# Exploring a minibinder for ribosomal protein uS5

The target is small ribosomal subunit protein uS5.

Target sequence: MHVGVVQKQTDAGELTRFSAIVACGDEHGWFGIGRGKAAQMRLAIDKATRDAMLNIIPVKLGCGSWECRCNVQHSVPFKVVGKGGSVKIEIIPGPRGLGLVAGANVTMMLRLAGIRDAWTRTFGSTSTMSSTALAVYNALRNTYSIG

Starting binder sequence: GNPTILIYIRPDDDDDDDDDDDDNFKEFSLEQLSPEQRKKFQKVVAQFKKAFNKPWEAPIRGDRKAVDEFDVDLDPFDDVFEKVPKGPFVLIIS

Predicted complex (target, then binder):
């Protein structure tokens, strides 16, 4: 078991409440997210953790890239779109070796689901992490909704 | 398999004051903690991971019964992060 902690170098001022987002995945087509808010960090984490455990979904992996035509499940099988609040994200199949063309937070979440290669397009403010995570979750849900 | 868990923590406000640049994360070394704090932190993380794996392994992921059995004392998270510079951070448990 490995534990890493990374911290964004910002001065966020006085903290009166915490917002926690828990994202989880096995890198093999299972993904979940959860959210929680509380005055205490431990309570926000607890709420977000329980929420994530209830929202674990399957993600269909595949190769949907024009340039790749392989039998490897390294990307999404087709373009998927998801919305969260005012944020919309498009996840577009990419060829093997492309990597994830996304911001750091979206990259981490897509890797949790097992997506190795994809283009992304984000509309709206990415500064709202809860909305961004929900947009990713809903996009990934749609990998099985159209089939 | 065993899930990787990301815990993203930030202040809860309505201001969208984050930049689009998500690359400003700096790794926090656990060696900055006292030996006692590090031991408590590592223990709670191990308990958290074990408790989190249960609903992940359930026959139907997202089983409410397994979630209700999640009972980990998260007080050490507050203790450890009280002494870390305030700001958004991500905890990665793999």

Every structure and change in binding described here is predicted, not measured.

## Step 1

Q: Does changing binder Ile5 to Trp, Arg10 to Trp and Asp78 to Pro strengthen predicted binding?

A: No, predicted binding gets far weaker, and no reliable bound structure emerges. Proline cannot keep Asp78's salt bridge to target Arg42 and may distort its helix, while two tryptophans may crowd the binder's first strand, which pairs with the target. The starting design stays.

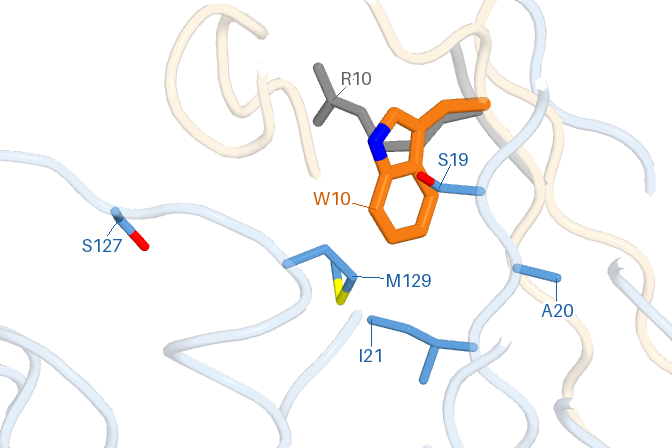
Arg10 to Trp near target Ser19, Ile21 and Met129, with the old side chain gray, the new one orange and target residues blue. Only one of the repeated predictions is pictured each time, with dashes for its possible hydrogen bonds; the text follows the consensus of the predictions, so the two can differ.

## Step 2

Q: Should I expect Ile9 to Thr, Arg10 to Tyr and Phe77 to His to leave binding intact, or change it?

A: Expect a large change for the worse, with no dependable pose. Binder Ile9 and Phe77 originally both lie against target Ile45, so more polar replacements plausibly suit that greasy patch poorly.

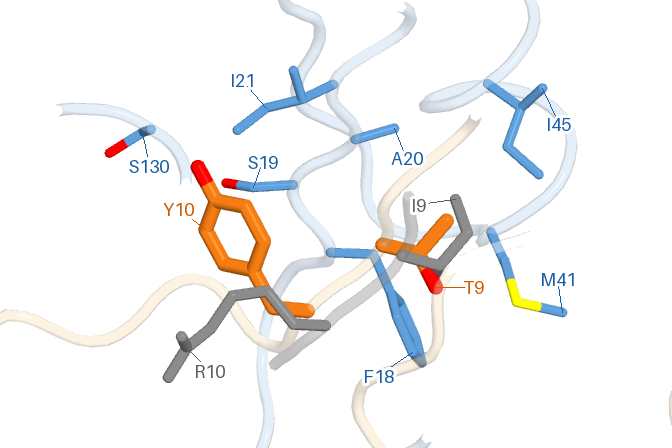
Ile9 to Thr and Arg10 to Tyr, with target Phe18, Ser19, Met41 and Ile45.

## Step 3

Q: Do Ala46 to Ser, Phe89 to Tyr and Leu91 to Gly reduce the binder's computed affinity?

A: Yes, computed affinity falls sharply. Binder Tyr89 keeps phenylalanine's contact with target Val5 but loses Gln7 and Met41. Glycine has no side chain to cover target Val3 and may also loosen the binder's second strand.

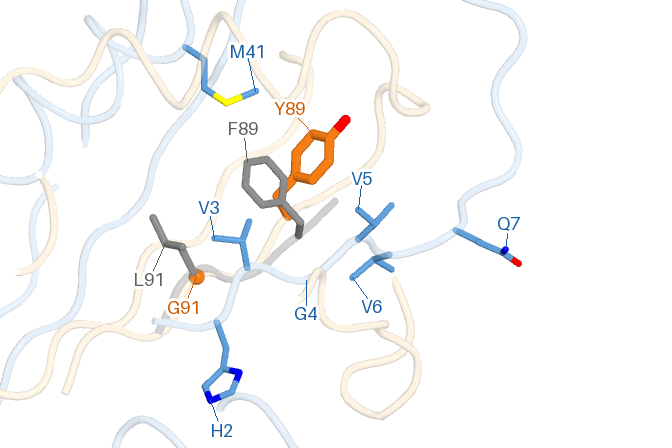
Phe89 to Tyr and Leu91 to Gly, with target Val3, Val5, Gln7 and Met41.

## Step 4

Q: Is the target predicted to be bound less tightly after Asp12 to Leu, Asp22 to Val and Phe25 to Tyr?

A: No, more tightly in the prediction, making this the best design so far. Binder Leu12 gives up a salt bridge to target Lys37 but still rests against it and Arg17, Phe18 and Ser19. The pose shifts: binder residue 22 leaves target Ala104 to nestle among Asn105, Ser127, Met129 and Thr132, adding backbone hydrogen bonds. Binder residue 25 trades target Val6 for Met129 and a backbone hydrogen bond to Asn105.

A less acidic, more hydrophobic loop may settle more readily around target Met129, though no single substitution can take the credit. All three carry forward.

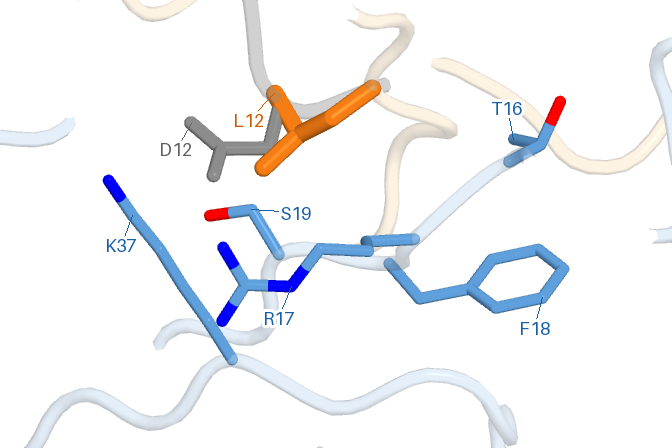
Asp12 to Leu, with target Arg17, Phe18, Ser19 and Lys37.

## Step 5

Q: Does the variant with Leu6 to Asn, Tyr8 to Leu and Arg10 to His improve modelled binding?

A: No, it is a large predicted regression, and the binder cannot be placed confidently. Polar asparagine probably fits badly where binder Leu6 meets target Ala23, Met108 and Leu112. Leucine also cannot reproduce binder Tyr8's side-chain hydrogen bond to target Asn105.

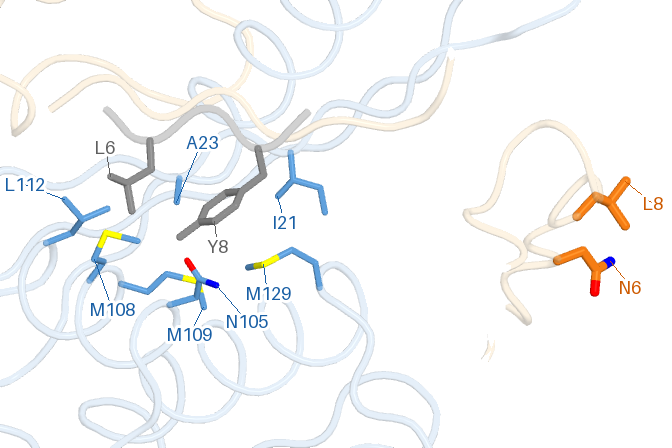
Tyr8 to Leu and Leu6 to Asn, overlaid on the earlier pose, with target Ile21, Asn105, Met108 and Leu112.

## Step 6

Q: Do Pro3 to His, Arg10 to Ser and Asp68 to Tyr strengthen the binder's predicted hold?

A: No, the predicted hold gets much weaker, leaving no trustworthy pose. Beforehand, binder Pro3 and Asp68 only graze the target, and Arg10 bonds to target Ser19 through its backbone. These contacts do not explain the loss.

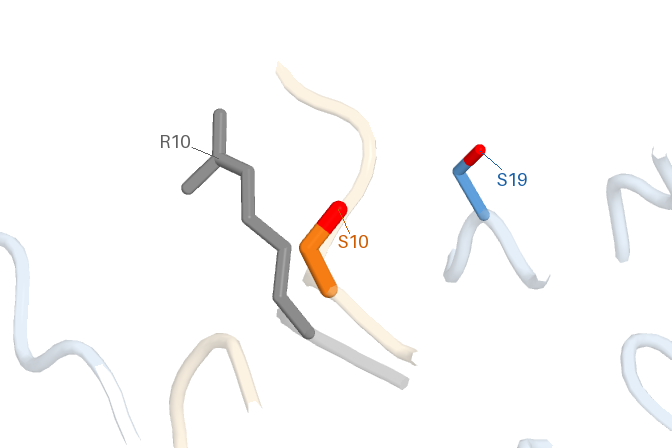
Arg10 to Ser beside target Ser19.

## Step 7

Q: Should I expect Phe52 to Tyr and Asp78 to Thr to preserve binding, or change it?

A: Expect a change for the worse. Binder Tyr52 meets target Cys24, Thr49 and Met53 just as phenylalanine does. Thr78, however, loses aspartate's salt bridge to target Arg42 and its hydrogen bonds to the backbone of Met41 and Arg42, making the missing carboxylate the likelier cause.

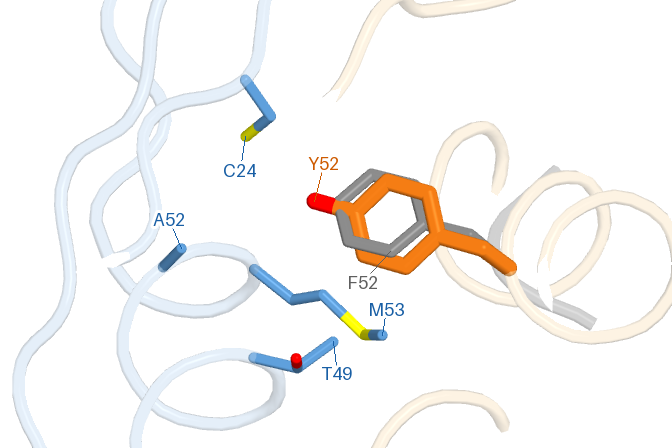
Phe52 to Tyr, with target Cys24, Thr49 and Met53.

## Step 8

Q: Do Pro11 to Tyr and Tyr25 to Leu reduce predicted affinity?

A: Yes, predicted affinity drops steeply. Binder Tyr11 gains contact with target Phe18, but Leu25 loses target Met129 and the hydrogen bond to Asn105. The pose shifts, and binder Tyr8 also lets go of that asparagine, suggesting that the new contacts cannot repay the disruption.

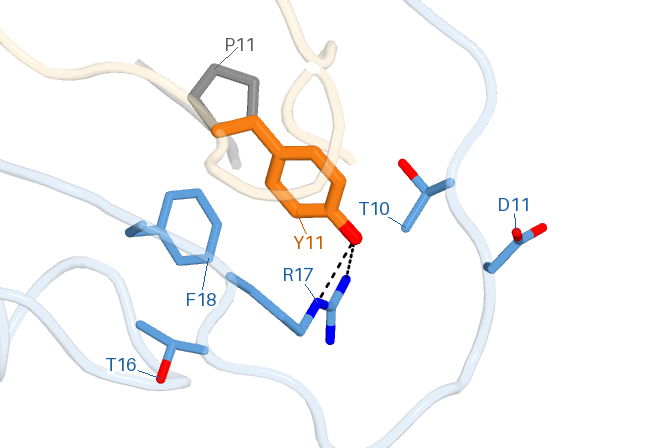
Pro11 to Tyr, with target Thr16, Arg17 and Phe18.

## Step 9

Q: Will modelled binding be less tight after Glu27 to Pro and Ile60 to Arg?

A: No, it is predicted to be about equally tight. Neither binder position touches the target consistently before or after, which may explain the tolerance. The step 4 design remains the best design so far.

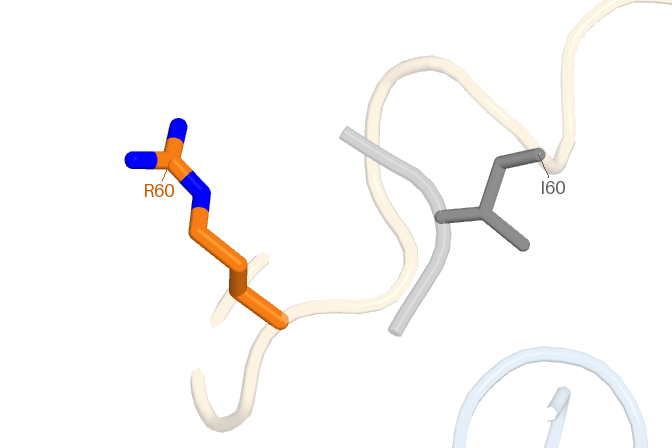
Ile60 to Arg, with the old binder overlaid on the new pose and no target residue near enough to draw.

## Step 10

Q: Does the variant with Asp21 to Lys and Pro59 to Val represent an improvement in predicted binding?

A: Yes, a predicted improvement. Binder Val59 adds hydrophobic contact with target Met53, and removing proline may steady its helix. Lys21, like the aspartate before it, only brushes the target, but binder Asp20 takes over from Asp19 against target Thr128 and Ser130. Either substitution could be responsible, and both join the best design so far.

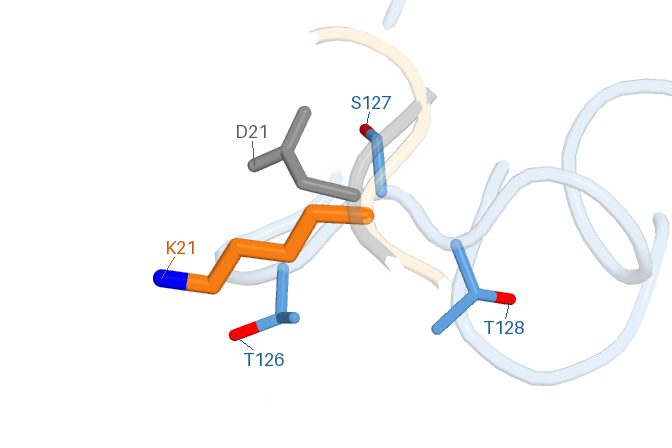
Asp21 to Lys near target Thr126, Ser127 and Thr128.

## Step 11

Q: Do Gly1 to Leu and Asp20 to Ser strengthen computed binding?

A: No, computed binding stays roughly level, and neither is kept. Binder Leu1 reaches target His28. Ser20 retains the backbone hydrogen bond to target Met129 but loses those to Ser130. Binder Asp19 now bonds to that serine's backbone, perhaps compensating.

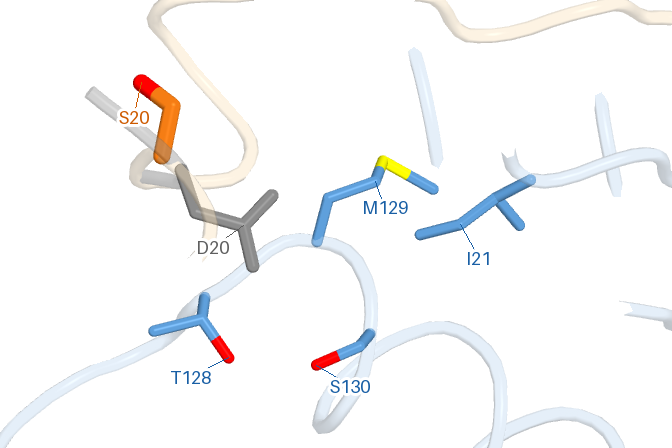
Asp20 to Ser, with target Thr128, Met129 and Ser130.

## Step 12

Q: Should I expect Ile9 to Val, Arg10 to Trp and Asp68 to Tyr to leave binding intact, or alter it?

A: Expect it to become far worse. Binder Val9 adds contact with target Phe18, Trp10 leans on target Ser19 and Ile21, and residue 68 stays marginal. Yet the pose shifts, and binder Asp20 loses contacts along target Thr128 to Ser130. The bulky tryptophan may be displacing the binder's loop.

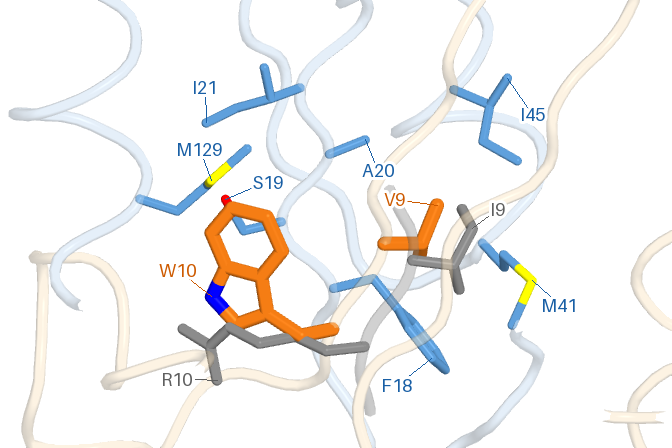
Ile9 to Val and Arg10 to Trp, with target Phe18, Ser19, Ile21 and Met41.

## Step 13

Q: Do Ile9 to Ala, Arg10 to Phe and Leu74 to His lower modelled affinity?

A: Yes, modelled affinity decreases greatly. Binder Ala9 still meets target Met41 and Ile45, though with less bulk, and His74 hydrogen-bonds to target Arg42 and Asp46. Phe10 settles on target Ser19 and Ile21, while binder Tyr8 loses its packing on Ile21 and Asp20 its backbone bond to target Met129. Again, a ring at position 10 may crowd its neighbours.

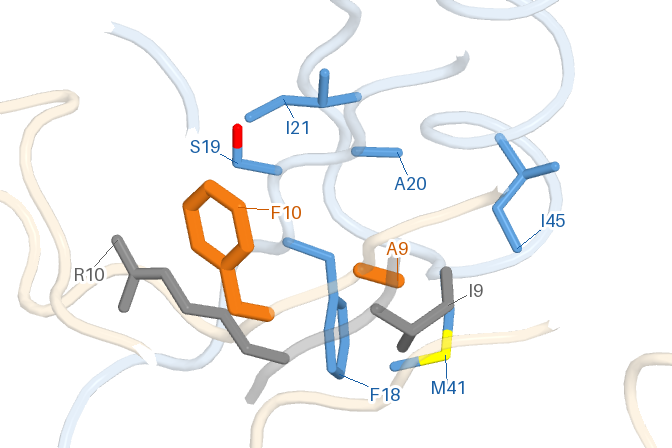
Ile9 to Ala and Arg10 to Phe, with target Ser19, Ile21, Met41 and Ile45.

## Step 14

Q: Is the target predicted to be held less tightly after Val22 to Arg, Phe70 to Tyr and Phe77 to Tyr?

A: Yes, less tightly in the prediction. Binder Tyr70 preserves its position's contacts, but Arg22 touches only target Ser127 and Tyr77 leaves target Ile45. A long charged side chain and an added hydroxyl may each fit poorly where a nonpolar group sits well.

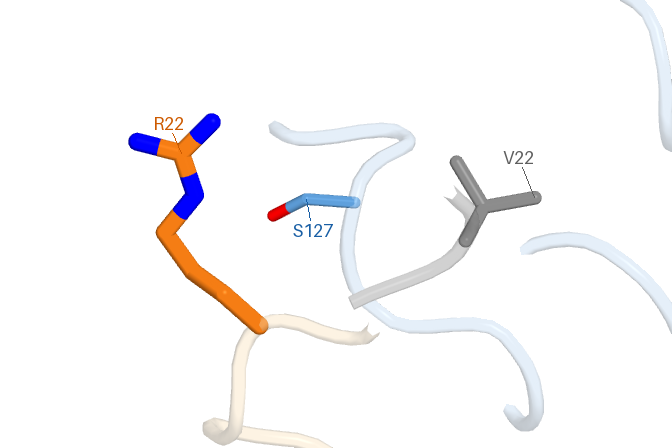
Val22 to Arg beside target Ser127, with the old binder overlaid on the new pose.

## Step 15

Q: Does the variant with Arg10 to Glu, Phe52 to Tyr and Phe77 to Asn improve computed binding?

A: No, it is a severe computed regression, without a convincing pose. Possible causes include losing binder Phe77's hydrophobic cover of target Ile45 and placing another negative charge beside the binder's aspartate-rich loop.

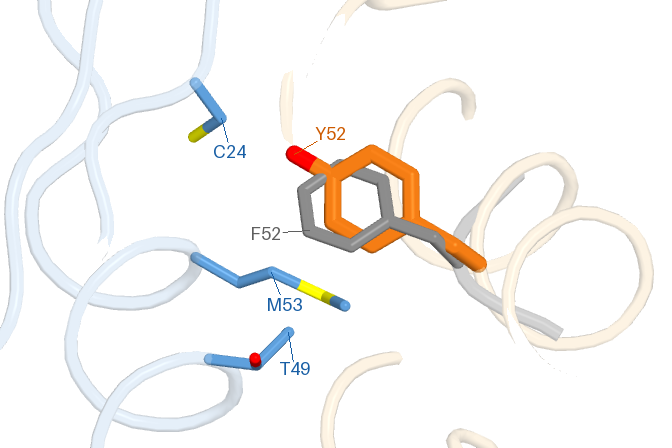
Phe52 to Tyr near target Cys24, Thr49 and Met53.

## Step 16

Q: Do Arg10 to Ser, Asp20 to Val and Phe81 to Leu strengthen the binder's predicted grip?

A: No, the predicted grip is about the same, and none is kept. Binder Ser10 and Val20 maintain their backbone hydrogen bonds to target Ser19 and Met129, respectively, and Leu81 still reaches target Met41. Val20 loses the bonds to target Ser130, while binder Asp17 gains a salt bridge to target Lys37. Arginine itself appears dispensable at position 10.

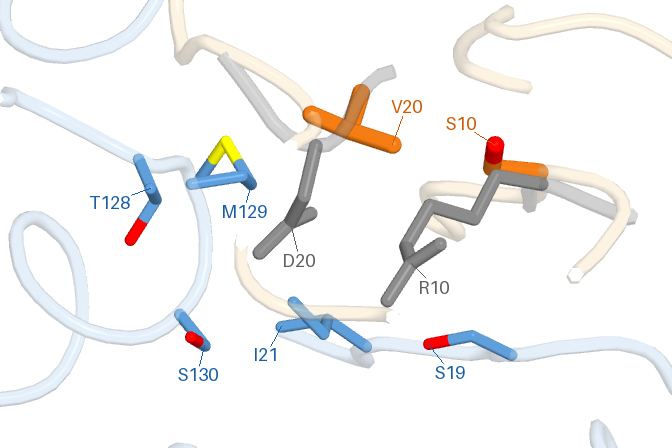
Asp20 to Val and Arg10 to Ser, with target Ser19, Met129 and Ser130.

## Step 17

Q: Should I expect Phe70 to Trp and Phe81 to Leu to leave binding intact, or change it?

A: Expect it to remain essentially intact. Binder Trp70 keeps the contacts with target Thr49, Arg50 and Met53 and adds a hydrogen bond to Asp46, without evident net benefit. Leu81 again meets target Met41. Neither substitution carries forward.

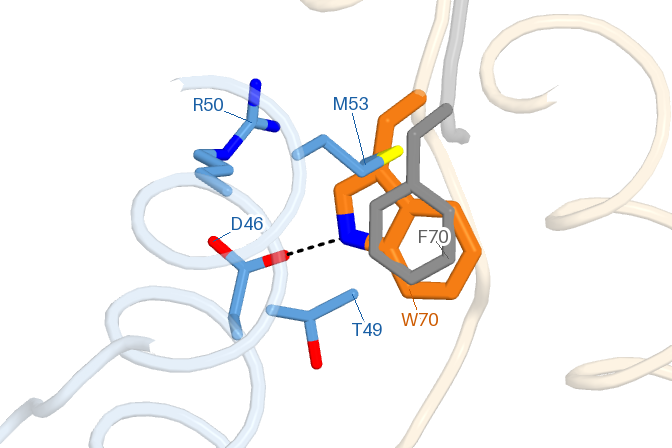
Phe70 to Trp, with target Asp46, Thr49, Arg50 and Met53.

## Step 18

Q: Do Gly1 to Gln, Trp56 to Thr and Phe89 to Pro reduce predicted affinity?

A: Yes, predicted affinity falls a long way. Small threonine cannot span target Gly25, Asp26, Trp30 and Ile56 as binder Trp56 does. Pro89 still touches target Met41 but may disturb its own strand, while residue 1 stays peripheral. The pose shifts, and binder Val22 parts from target Asn105.

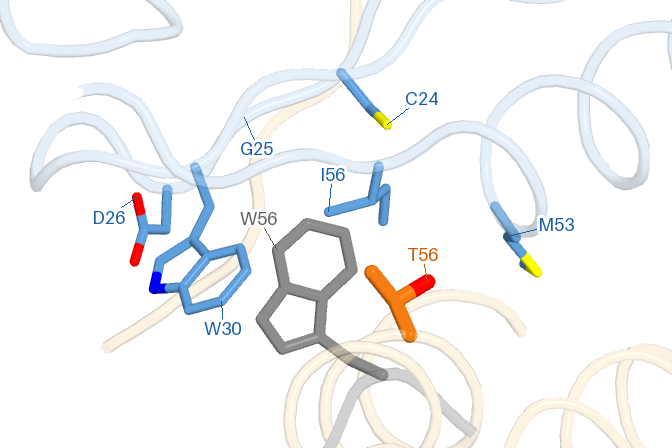
Trp56 to Thr, with target Gly25, Asp26, Trp30 and Ile56.

## The resulting design and its lessons

The step 10 design is the overall best, with far better predicted binding than the start. It carries Asp12 to Leu, Asp21 to Lys, Asp22 to Val, Phe25 to Tyr and Pro59 to Val.

Final binder sequence: GNPTILIYIRPLDDDDDDDDKVDNYKEFSLEQLSPEQRKKFQKVVAQFKKAFNKPWEAVIRGDRKAVDEFDVDLDPFDDVFEKVPKGPFVLIIS

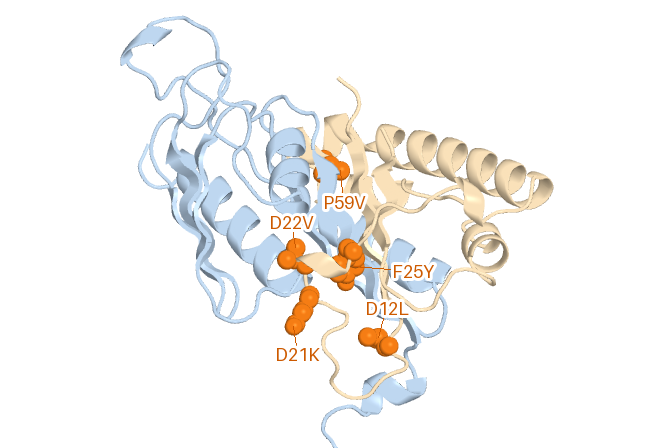
The final complex, with the target pale blue, the binder pale orange and side chains that differ from the start as orange spheres.

The predictions favor a binder strand that pairs backbone to backbone with target Ser19 through Gly25. Its Leu6, Tyr8 and Ile9 supply hydrophobic bulk against target Leu112, Met108, Ile21, Met41 and Ile45. In the following loop, the favored combination is nonpolar Leu12 by target Phe18, with compact Val22 and aromatic Tyr25 around target Met129.

Elsewhere, the predictions favor hydrophobic cover for target Met53 from binder Phe52, Val59 and Phe70, a broad ring at binder 56 against target Trp30, phenylalanine at binder 77 against target Ile45, and a carboxylate at binder 78 facing target Arg42. Binder position 20 appears tolerant, 70 accepts tryptophan and 81 accepts leucine.

Because substitutions always come in groups here, individual preferences remain inferences. The predictions favor avoiding smaller or more polar residues at the main hydrophobic contacts, aromatic rings at binder position 10, and new glycines or prolines in the contacting strands and helices.